A nanobody against the UPF0102 protein Hsw_0266

Our target is Hsw_0266, a UPF0102 protein from Hymenobacteraceae: MPTAAHQLGHDGEETALQYLLARGYKLLYRNFRHRRAEVDLIMHRGRELLVFVEVKTRSSAQYGHPEEFVTERKRQLLRLAAEHLQEELNWAGDIRFDILALSPTTQGLRIEHFEDAFW

Our starting binder is this nanobody: QVQLVESGGGSVQPGESLRLSCQASGRISNFLWMAWYRQAPGKQRELVARIKLDGNTDYGDSAWGRFTISRDNTRNTVYLQMTSLNVEDTAVYYCNGLLLYDGRVTLLEEYWGRGTQVTVSS

Structure prediction before any mutation:
């Protein structure tokens, strides 16, 4: 029988998106690419906040630190993507970098949302 | 405790239509998505249709062009409108939902109904 864990793991990015929508964010871009940077989800709240979200699916339910999810190289690339998008959108509001970690449970997933996780 | 209860199954002839209903004991707006799966004898359970919180839908290969998923939040019900049914659509159809619990720990939990039989035969 196909299991919830199998499907949820395969749909990790979609699960993250629907969770963020449930929290009042709106989707701007999905799988955004700029040069070598790839951003899983770019969300916003009105004109006040632009959020770059990195989605991480873990193989275990162990809690982790935000630093363990994003390398220094990835952070540099995300900052460049943010600078580009700020100019393209003429964005006057705040910018935030988040990590959304999805961990398996016996009946589904646990979500850890690290707001403002890095710069 | 959330329960999902399917109805609307039955026997029809090829080419006919059926509408399945799935009523939740809780608010369906708390689900990140709800879906219909089906399982024919000797086959694996497969996705038929999924409706997500933002209203977007996904359809399995077996459903394209013939089936429509929709929901009514005021009735806590998800529907599957099936048209142009054929013998290969004979299966038990299951309602499925992914429920968000937001407390000290944020959890997503999957729920299944007991299923409703759809039989297509001449």
């Amino acid at each position: 029988m196909p299991t919830a864990a199998h499907q949820l793991g395969h749909d990790g990015e979609e699960t993250a998106l629907q969770y963020l929508l449930a929290r009042g964010y709106k989707l701007l871009y999905r799988n955004f690419r700029h040069r070598r940077a790839e951003v899983d989800l770019i969300m916003h709240r009105g004109r006040e906040l632009l959020v770059f979200v990195e989605v991480k699916t873990r193989s275990s339910a162990q809690y982790g630190h935000p630093e363990e999810f994003v390398t220094e190289r990835k952070r540099q690339l995300l900052r460049l993507a943010a600078e580009h998008l700020q100019e393209e959108l003429n964005w006057a509001g705040d910018i935030r970098f988040d990590i959304l970690a999805l961990s398996p449970t016996t009946q589904g997933l646990r979500i850890e949302h690290f707001e403002d996780a890095f710069w | 405790q959330v329960q999902l209860v399917e109805s609307g199954g039955g026997s029809v002839q090829p080419g006919e239509s059926l509408r399945l209903s799935c009523q939740a004991s809780g608010r369906i707006s708390n689900f990140l998505w709800m879906a219909w799966y089906r399982q024919a004898p000797g086959k694996q359970r497969e996705l038929v249709a999924r409706i997500k919180l933002d209203g977007n839908t996904d359809y399995g290969d077996s459903a394209w062009g013939r089936f429509t998923i929709s929901r009514d939040n005021t009735r806590n019900t998800v529907y599957l409108q099936m048209t142009s049914l054929n013998v290969e659509d004979t299966a038990v159809y299951y309602c499925n939902g992914l429920l968000l619990y937001d407390g000290r720990v944020t959890l997503l939990e999957e729920y299944w109904g007991r299923g409703t039989q759809v039989t297509v035969s001449s």

Numbering runs sequentially along each chain, with no antibody scheme. The structures are models, and every effect on binding is a computed estimate, untested by experiment.

The site has two parts. A helical face of the target, from Ala4 to Arg23, meets all three of the binder's CDR loops. The target's strand from Leu109 to Ile111, with the loop just before it, pairs with CDR3 through backbone hydrogen bonds. We compare each mutant with the baseline, the best design so far.

Mutant 1. We change leucine 32 to isoleucine in CDR1 and leucine 108 to phenylalanine in CDR3. The first leucine rests on the target's Gln18 and Tyr19, the second on its Leu109 and Ile111. Consider this pair, which is predicted to worsen binding greatly. No reliable binding arrangement emerges. The ring may crowd the strand, but we cannot separate the two changes.

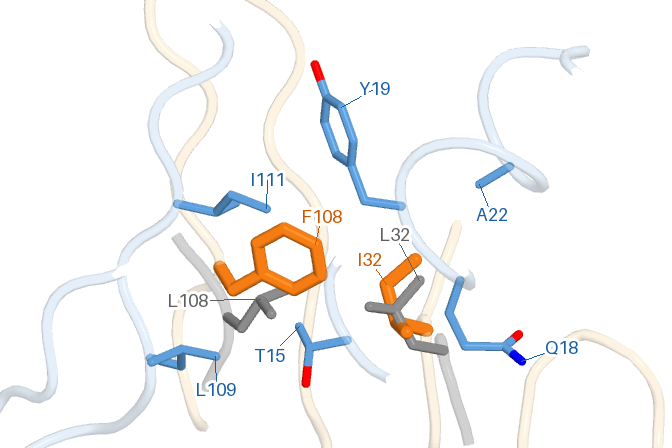
Leucine 32 to isoleucine and leucine 108 to phenylalanine near the target's Gln18, Tyr19, Leu109 and Ile111, with old side chains gray, new ones orange and target residues blue. Dashes in these pictures mark polar contacts in a single prediction; only those that persist from model to model count as bonds in the text.

Mutant 2. In CDR2 we change lysine 52 to glutamine. The lysine lies against the target's Glu14 and Gln18, forming a salt bridge with Glu14. Predicted affinity is compromised. Glutamine hydrogen-bonds to both, but the bridge is gone, and the binder's Asp54 now sits near the like-charged Glu14. A positive charge seems useful between these acids.

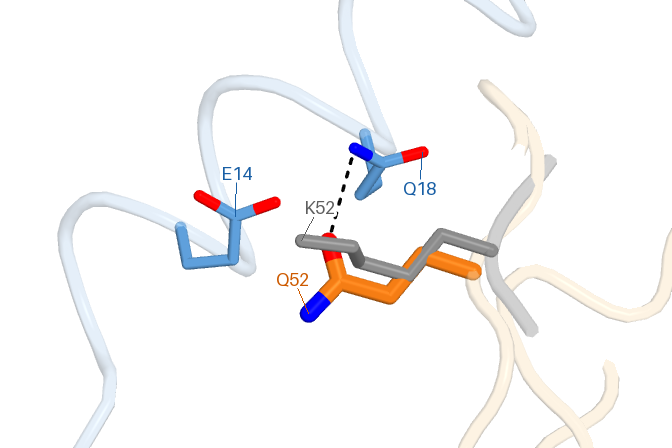
Lysine 52 to glutamine, with the target's Glu14 and Gln18.

Mutant 3. Next is leucine 108 to valine. This leucine touches the target's Leu109 and Ile111 and bonds backbone to backbone with Leu109. Given valine, the binder is expected to bind better. The backbone bond stays, and the side chain now meets the target's Thr15 and Ile111. Compact and well suited to strands, valine probably fits more neatly between helix and strand. This becomes the baseline.

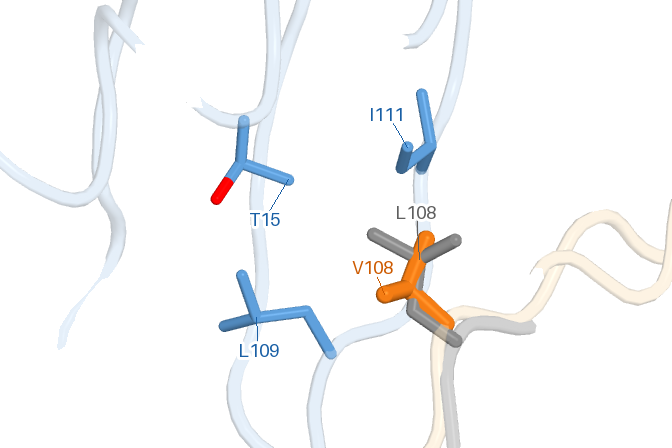
Leucine 108 to valine, with the target's Thr15, Leu109 and Ile111.

Mutant 4. We change aspartate 54 to asparagine in CDR2. In this baseline, the aspartate touches the target's Leu21 and has a backbone hydrogen bond with its Gln18. Once asparagine is in, modelled affinity is lower. The Leu21 contact survives but the bond does not, suggesting that similar shape is not enough here.

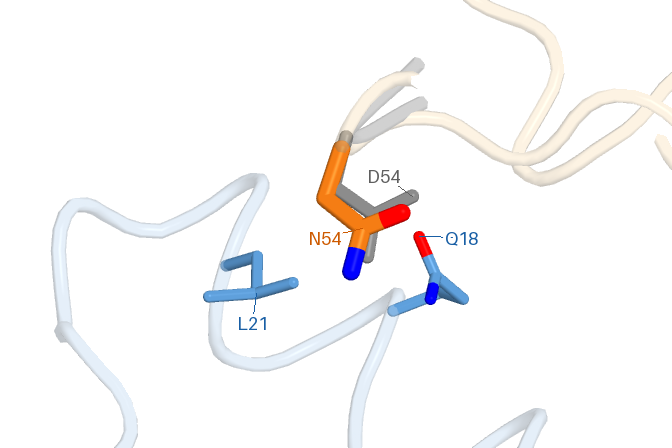
Aspartate 54 to asparagine, with the target's Gln18 and Leu21.

Mutant 5. We combine leucine 53 to phenylalanine in CDR2 with threonine 106 to valine in CDR3. Leu53 touches the target's Ala22 and has a backbone bond with Gln18; Thr106 sits against the target's Tyr19 and Ile111, pairing backbones with the latter. Consider these changes, which improve predicted binding. The ring spreads over Gln18, Leu21 and Ala22, while valine keeps threonine's contacts, trading a hydroxyl for a methyl among hydrophobic neighbors. Either could help, and both enter the baseline.

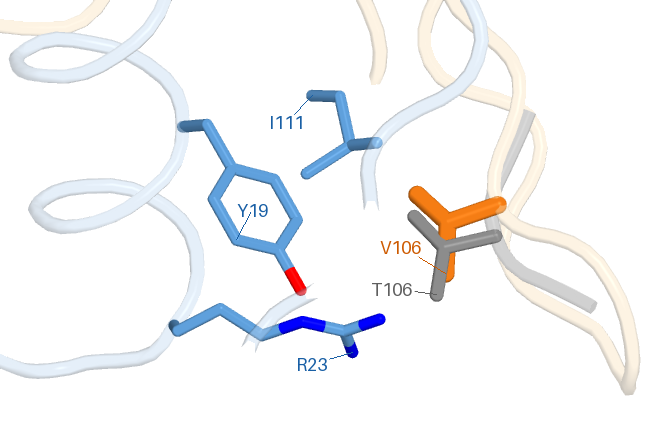
Threonine 106 to valine, with the target's Tyr19, Arg23 and Ile111.

Mutant 6. On this new baseline we try lysine 52 to glutamine again. The lysine still bridges to the target's Glu14 and touches Gln18. Computed affinity is severely compromised. Glutamine keeps only the Gln18 contact. The binder's Trp33 and Arg50 also lose the target's Asp11, and Phe53 loses its bond to Gln18, so the lysine may steady a wider network.

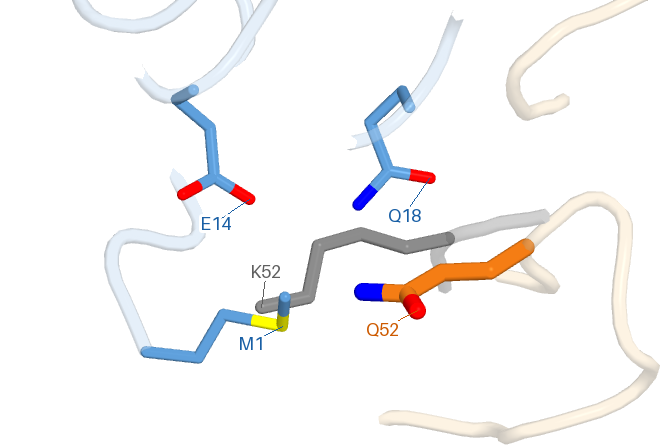
Lysine 52 to glutamine, with the target's Met1, Glu14 and Gln18.

Mutant 7. In CDR3 we change leucine 98 to tyrosine and valine 108 to proline. Leu98 contacts the target's Leu8; Val108 touches its Ile111 and pairs with the Leu109 backbone. Given both, the binder is predicted to bind far worse. The model finds no convincing placement. Proline lacks the amide hydrogen used in strand pairing, a plausible cause, though tyrosine's bulk may contribute.

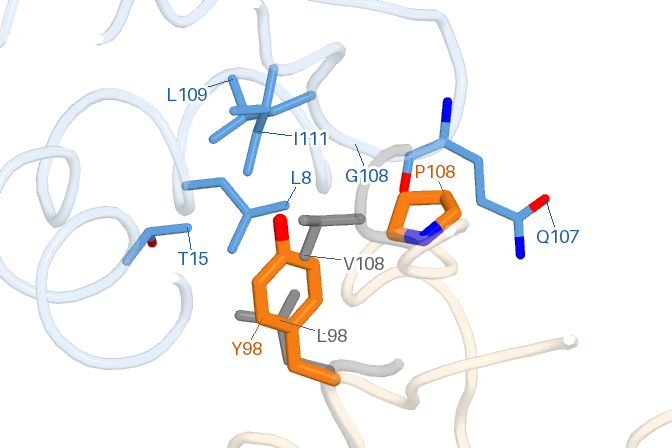
Leucine 98 to tyrosine and valine 108 to proline, laid onto the earlier design's pose near the target's Leu8, Leu109 and Ile111.

Mutant 8. Now we change lysine 52 to leucine and leucine 98 to methionine. The lysine contacts the target's Glu14 and Gln18, and Leu98 its Leu8. Once these are in, expected affinity is lower. Methionine still reaches Leu8, but the new leucine meets only Gln18, and the binder's Trp33 slips off the target's Asp11 and Glu14. As with glutamine, I suspect the missing charge, although methionine is not tested alone.

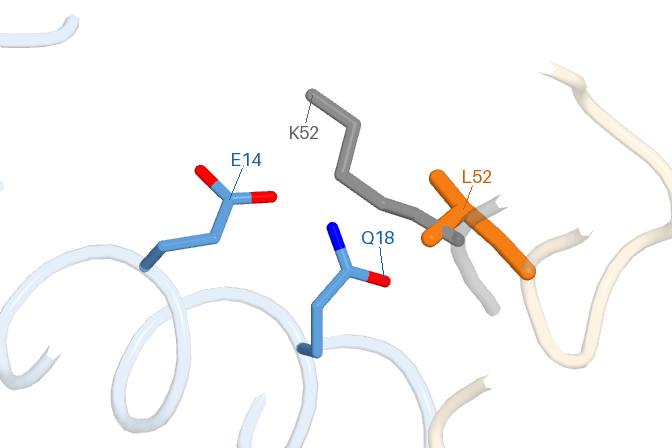
Lysine 52 to leucine, with the target's Glu14 and Gln18.

Mutant 9. We change phenylalanine 53 to arginine and, in CDR3, tyrosine 111 to phenylalanine. Phe53 covers the target's Gln18, Leu21 and Ala22, while Tyr111 only grazes its Gln107. Consider this combination, which worsens modelled binding. Arginine keeps just Ala22, the binder's positions 53 and 54 lose their bonds to Gln18, and Phe111 has no lasting contact. That largely nonpolar patch probably prefers a ring to a charge.

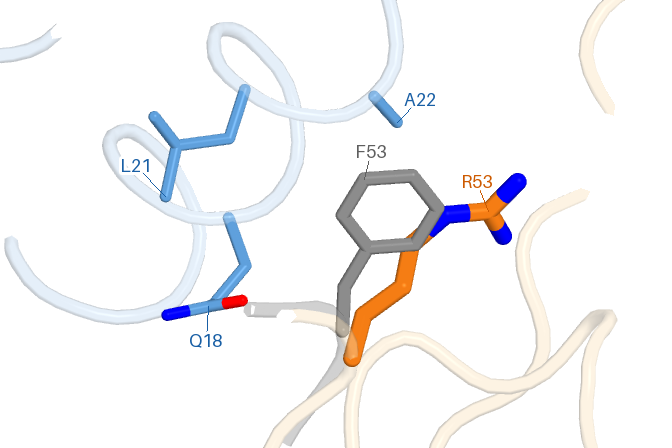
Phenylalanine 53 to arginine, with the target's Gln18, Leu21 and Ala22.

Mutant 10. We change methionine 34 to valine in CDR1 and leucine 107 to tyrosine in CDR3. Met34 makes no consistent contact with the target; Leu107 leans on its Arg110. Predicted affinity is improved. Val34 also stays clear, and Tyr107 merely brushes the target's strand, while the binder's Val108 shifts from the target's Ile111 to Leu109. These contacts do not explain the gain. Both changes join the baseline.

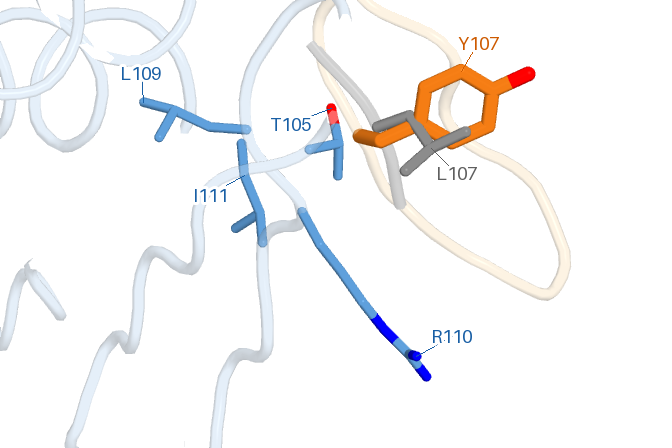
Leucine 107 to tyrosine, with the target's Thr105, Leu109, Arg110 and Ile111.

Mutant 11. We pair leucine 32 to isoleucine with leucine 98 to phenylalanine. Leu32 meets the target's Gln18 and Tyr19, and Leu98 its Leu8. Given this pair, the binder is expected to bind worse. Isoleucine exchanges Tyr19 for Thr15, phenylalanine stays on Leu8, and the binder's Trp33 moves from the target's Asp11 to Leu8. Either new shape may disturb the fit along the helix.

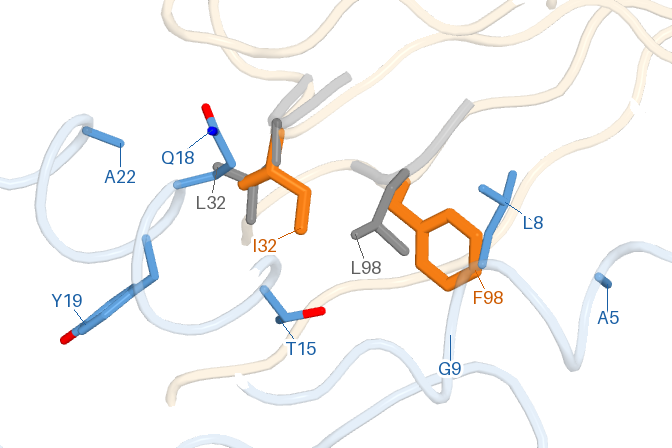
Leucine 32 to isoleucine and leucine 98 to phenylalanine, with the target's Leu8, Thr15, Gln18 and Tyr19.

Mutant 12. We change aspartate 54 to proline and valine 108 to isoleucine. Asp54 engages the target's Gln18 and Leu21; Val108 engages its Thr15 and Leu109. Once both are in, computed affinity is much lower. No trustworthy complex appears. Proline may distort CDR2, or isoleucine may sit badly beside the strand; we cannot tell which.

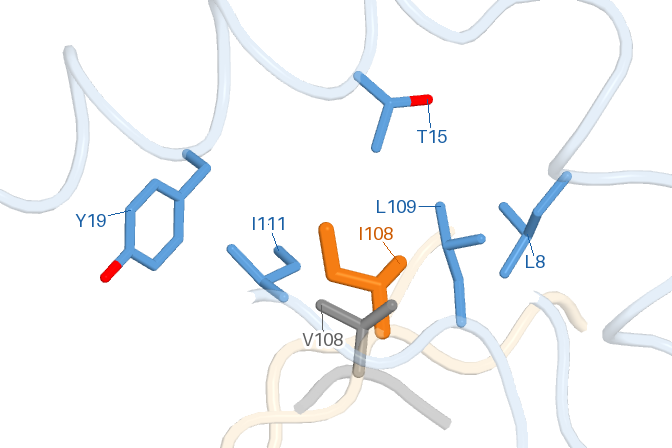
Valine 108 to isoleucine, with the target's Thr15, Leu109 and Ile111.

Mutant 13. Next come tryptophan 33 to asparagine in CDR1 and valine 106 to isoleucine. Trp33 spans the target's Asp11, Glu14 and Thr15; Val106 meets its Tyr19 and Ile111. Consider these two, which sharply worsen predicted binding. Isoleucine preserves valine's contacts, but asparagine has no stable hold, and the binder's Arg50 loses its salt bridge to Asp11. Removing the broad ring is the likelier cause.

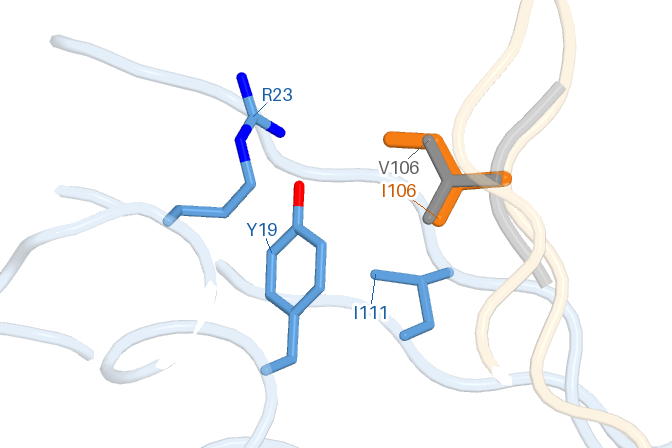
Valine 106 to isoleucine, with the target's Tyr19, Arg23 and Ile111.

Mutant 14. We make a single CDR3 change, leucine 100 to histidine. The leucine rests against the target's Tyr19. Modelled affinity is badly compromised. Histidine leaves Tyr19 and only skims the target's Ala22, and new contacts from the binder's Tyr107 and Val108 do not compensate. Tyr19 appears to need a hydrophobic partner here.

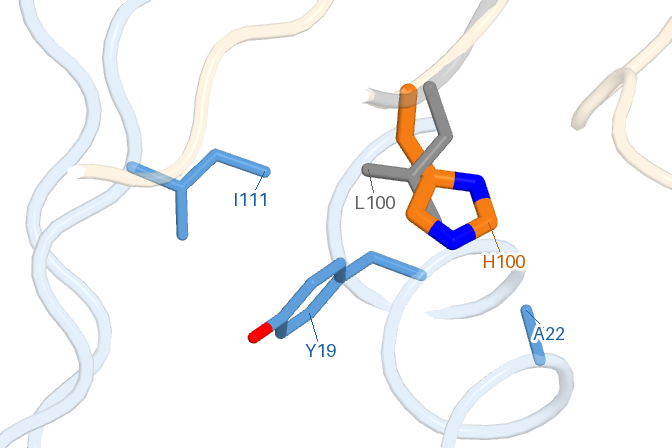
Leucine 100 to histidine, with the target's Tyr19, Ala22 and Ile111.

Mutant 15. In CDR3 we change leucine 100 to glycine and glutamate 109 to lysine. These residues contact the target's Tyr19 and Gln107, respectively. Given both, the binder is predicted to bind much worse. Glycine loses touch, lysine barely reaches the target's loop, and the nanobody shifts. Its Leu98, Asp102 and Val106 part from the target's Leu8, Arg23 and Tyr19. Uncovering Tyr19 again looks costly, though the charge reversal may add to it.

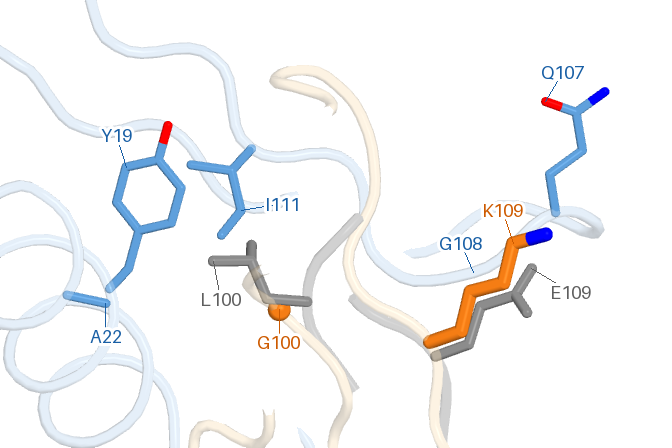
Leucine 100 to glycine and glutamate 109 to lysine, with the target's Tyr19, Gln107 and Gly108.

Mutant 16. Also in CDR3, we change valine 105 to asparagine and glutamate 110 to aspartate. Val105 grazes the target's Arg110; Glu110 touches its Ala4 and hydrogen-bonds with Gln107, including backbone to backbone. Once these are in, expected affinity is lower. Asparagine finds a hydrogen bond to the target's Tyr63, but aspartate, while touching Ala4 and Gln7, loses the bonds to Gln107. Glutamate's extra length may help hold that pairing in place.

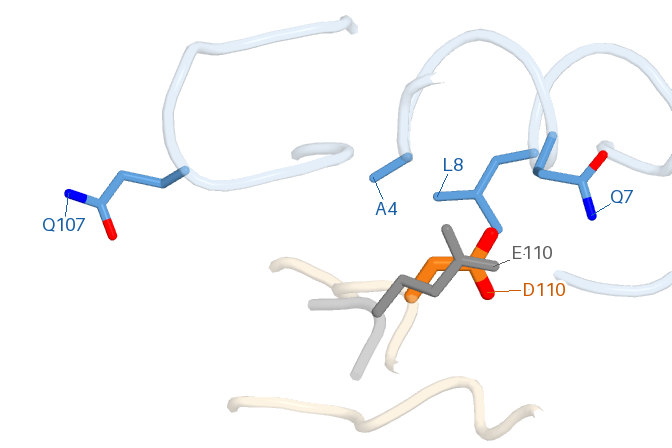
Glutamate 110 to aspartate, with the target's Ala4, Gln7, Leu8 and Gln107.

Mutant 17. We change aspartate 54 to methionine. The aspartate still bonds with the target's Gln18 and touches Leu21. Consider methionine, which worsens computed binding. Like asparagine, it keeps Leu21 and drops the bond. Farther away, the binder's Glu109 and Glu110 loosen their hold on the target's Gln107. Hydrophobic contact alone seems insufficient at position 54.

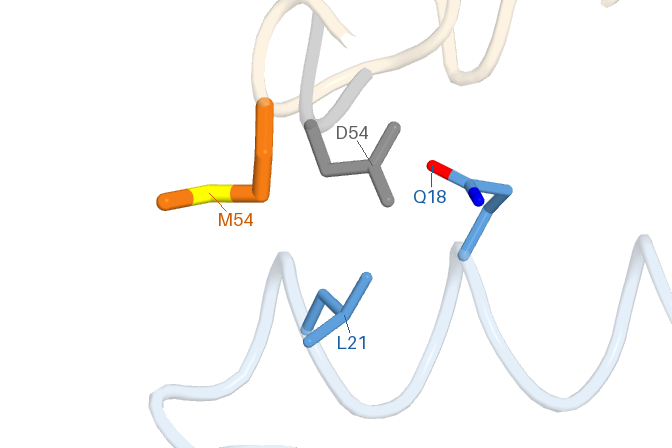
Aspartate 54 to methionine, with the target's Gln18 and Leu21.

Mutant 18. We change aspartate 102 to glutamate and glutamate 110 to lysine, both in CDR3. Asp102 forms a salt bridge with the target's Arg23; Glu110 holds its Ala4 and Gln107. Predicted affinity is compromised. The bridge survives, but lysine makes no sustained contact, and the binder's Glu109 also leaves Gln107. Losing the grip on that loop is the probable cost.

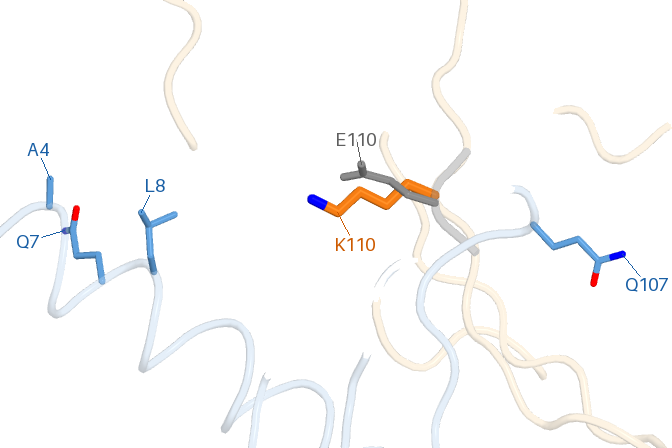
Glutamate 110 to lysine, with the target's Ala4, Gln7, Leu8 and Gln107.

The best design overall is mutant 10, carrying methionine 34 to valine, leucine 53 to phenylalanine, threonine 106 to valine, leucine 107 to tyrosine and leucine 108 to valine. Its interface is modelled with confidence, and it is predicted to bind far better than the start: QVQLVESGGGSVQPGESLRLSCQASGRISNFLWVAWYRQAPGKQRELVARIKFDGNTDYGDSAWGRFTISRDNTRNTVYLQMTSLNVEDTAVYYCNGLLLYDGRVVYVEEYWGRGTQVTVSS

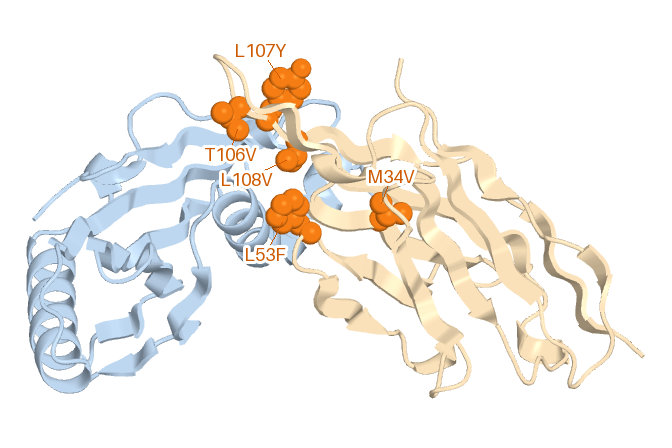
The final complex, with the target pale blue, the binder pale orange and side chains that differ from the start as orange spheres.

So what does this target want? Along its helix, the predictions favor complementary charges: the binder's Lys52 against Glu14, Arg50 against Asp11, and an acid at 102 against Arg23. They favor broad rings at binder positions 33 and 53, leucines at 32 and 100 against the target's Tyr19, leucine at 98 against its Leu8, and aspartate at 54 bonding with its Gln18.

Along the target's strand and loop, they favor unbroken backbone pairing, with compact valines at binder positions 106 and 108 and glutamate at 110. Val34 and Tyr107 are favored as a pair, for reasons the contacts leave open.

The clearest things to avoid are neutralizing the binder's Lys52, replacing Asp54, and giving up the hydrophobic side chain at 100. Shrinking Trp33, replacing Glu110, and putting proline at 54 or 108 or a ring at 98 or 108 also look unfavorable in the models, though each is seen only alongside another change.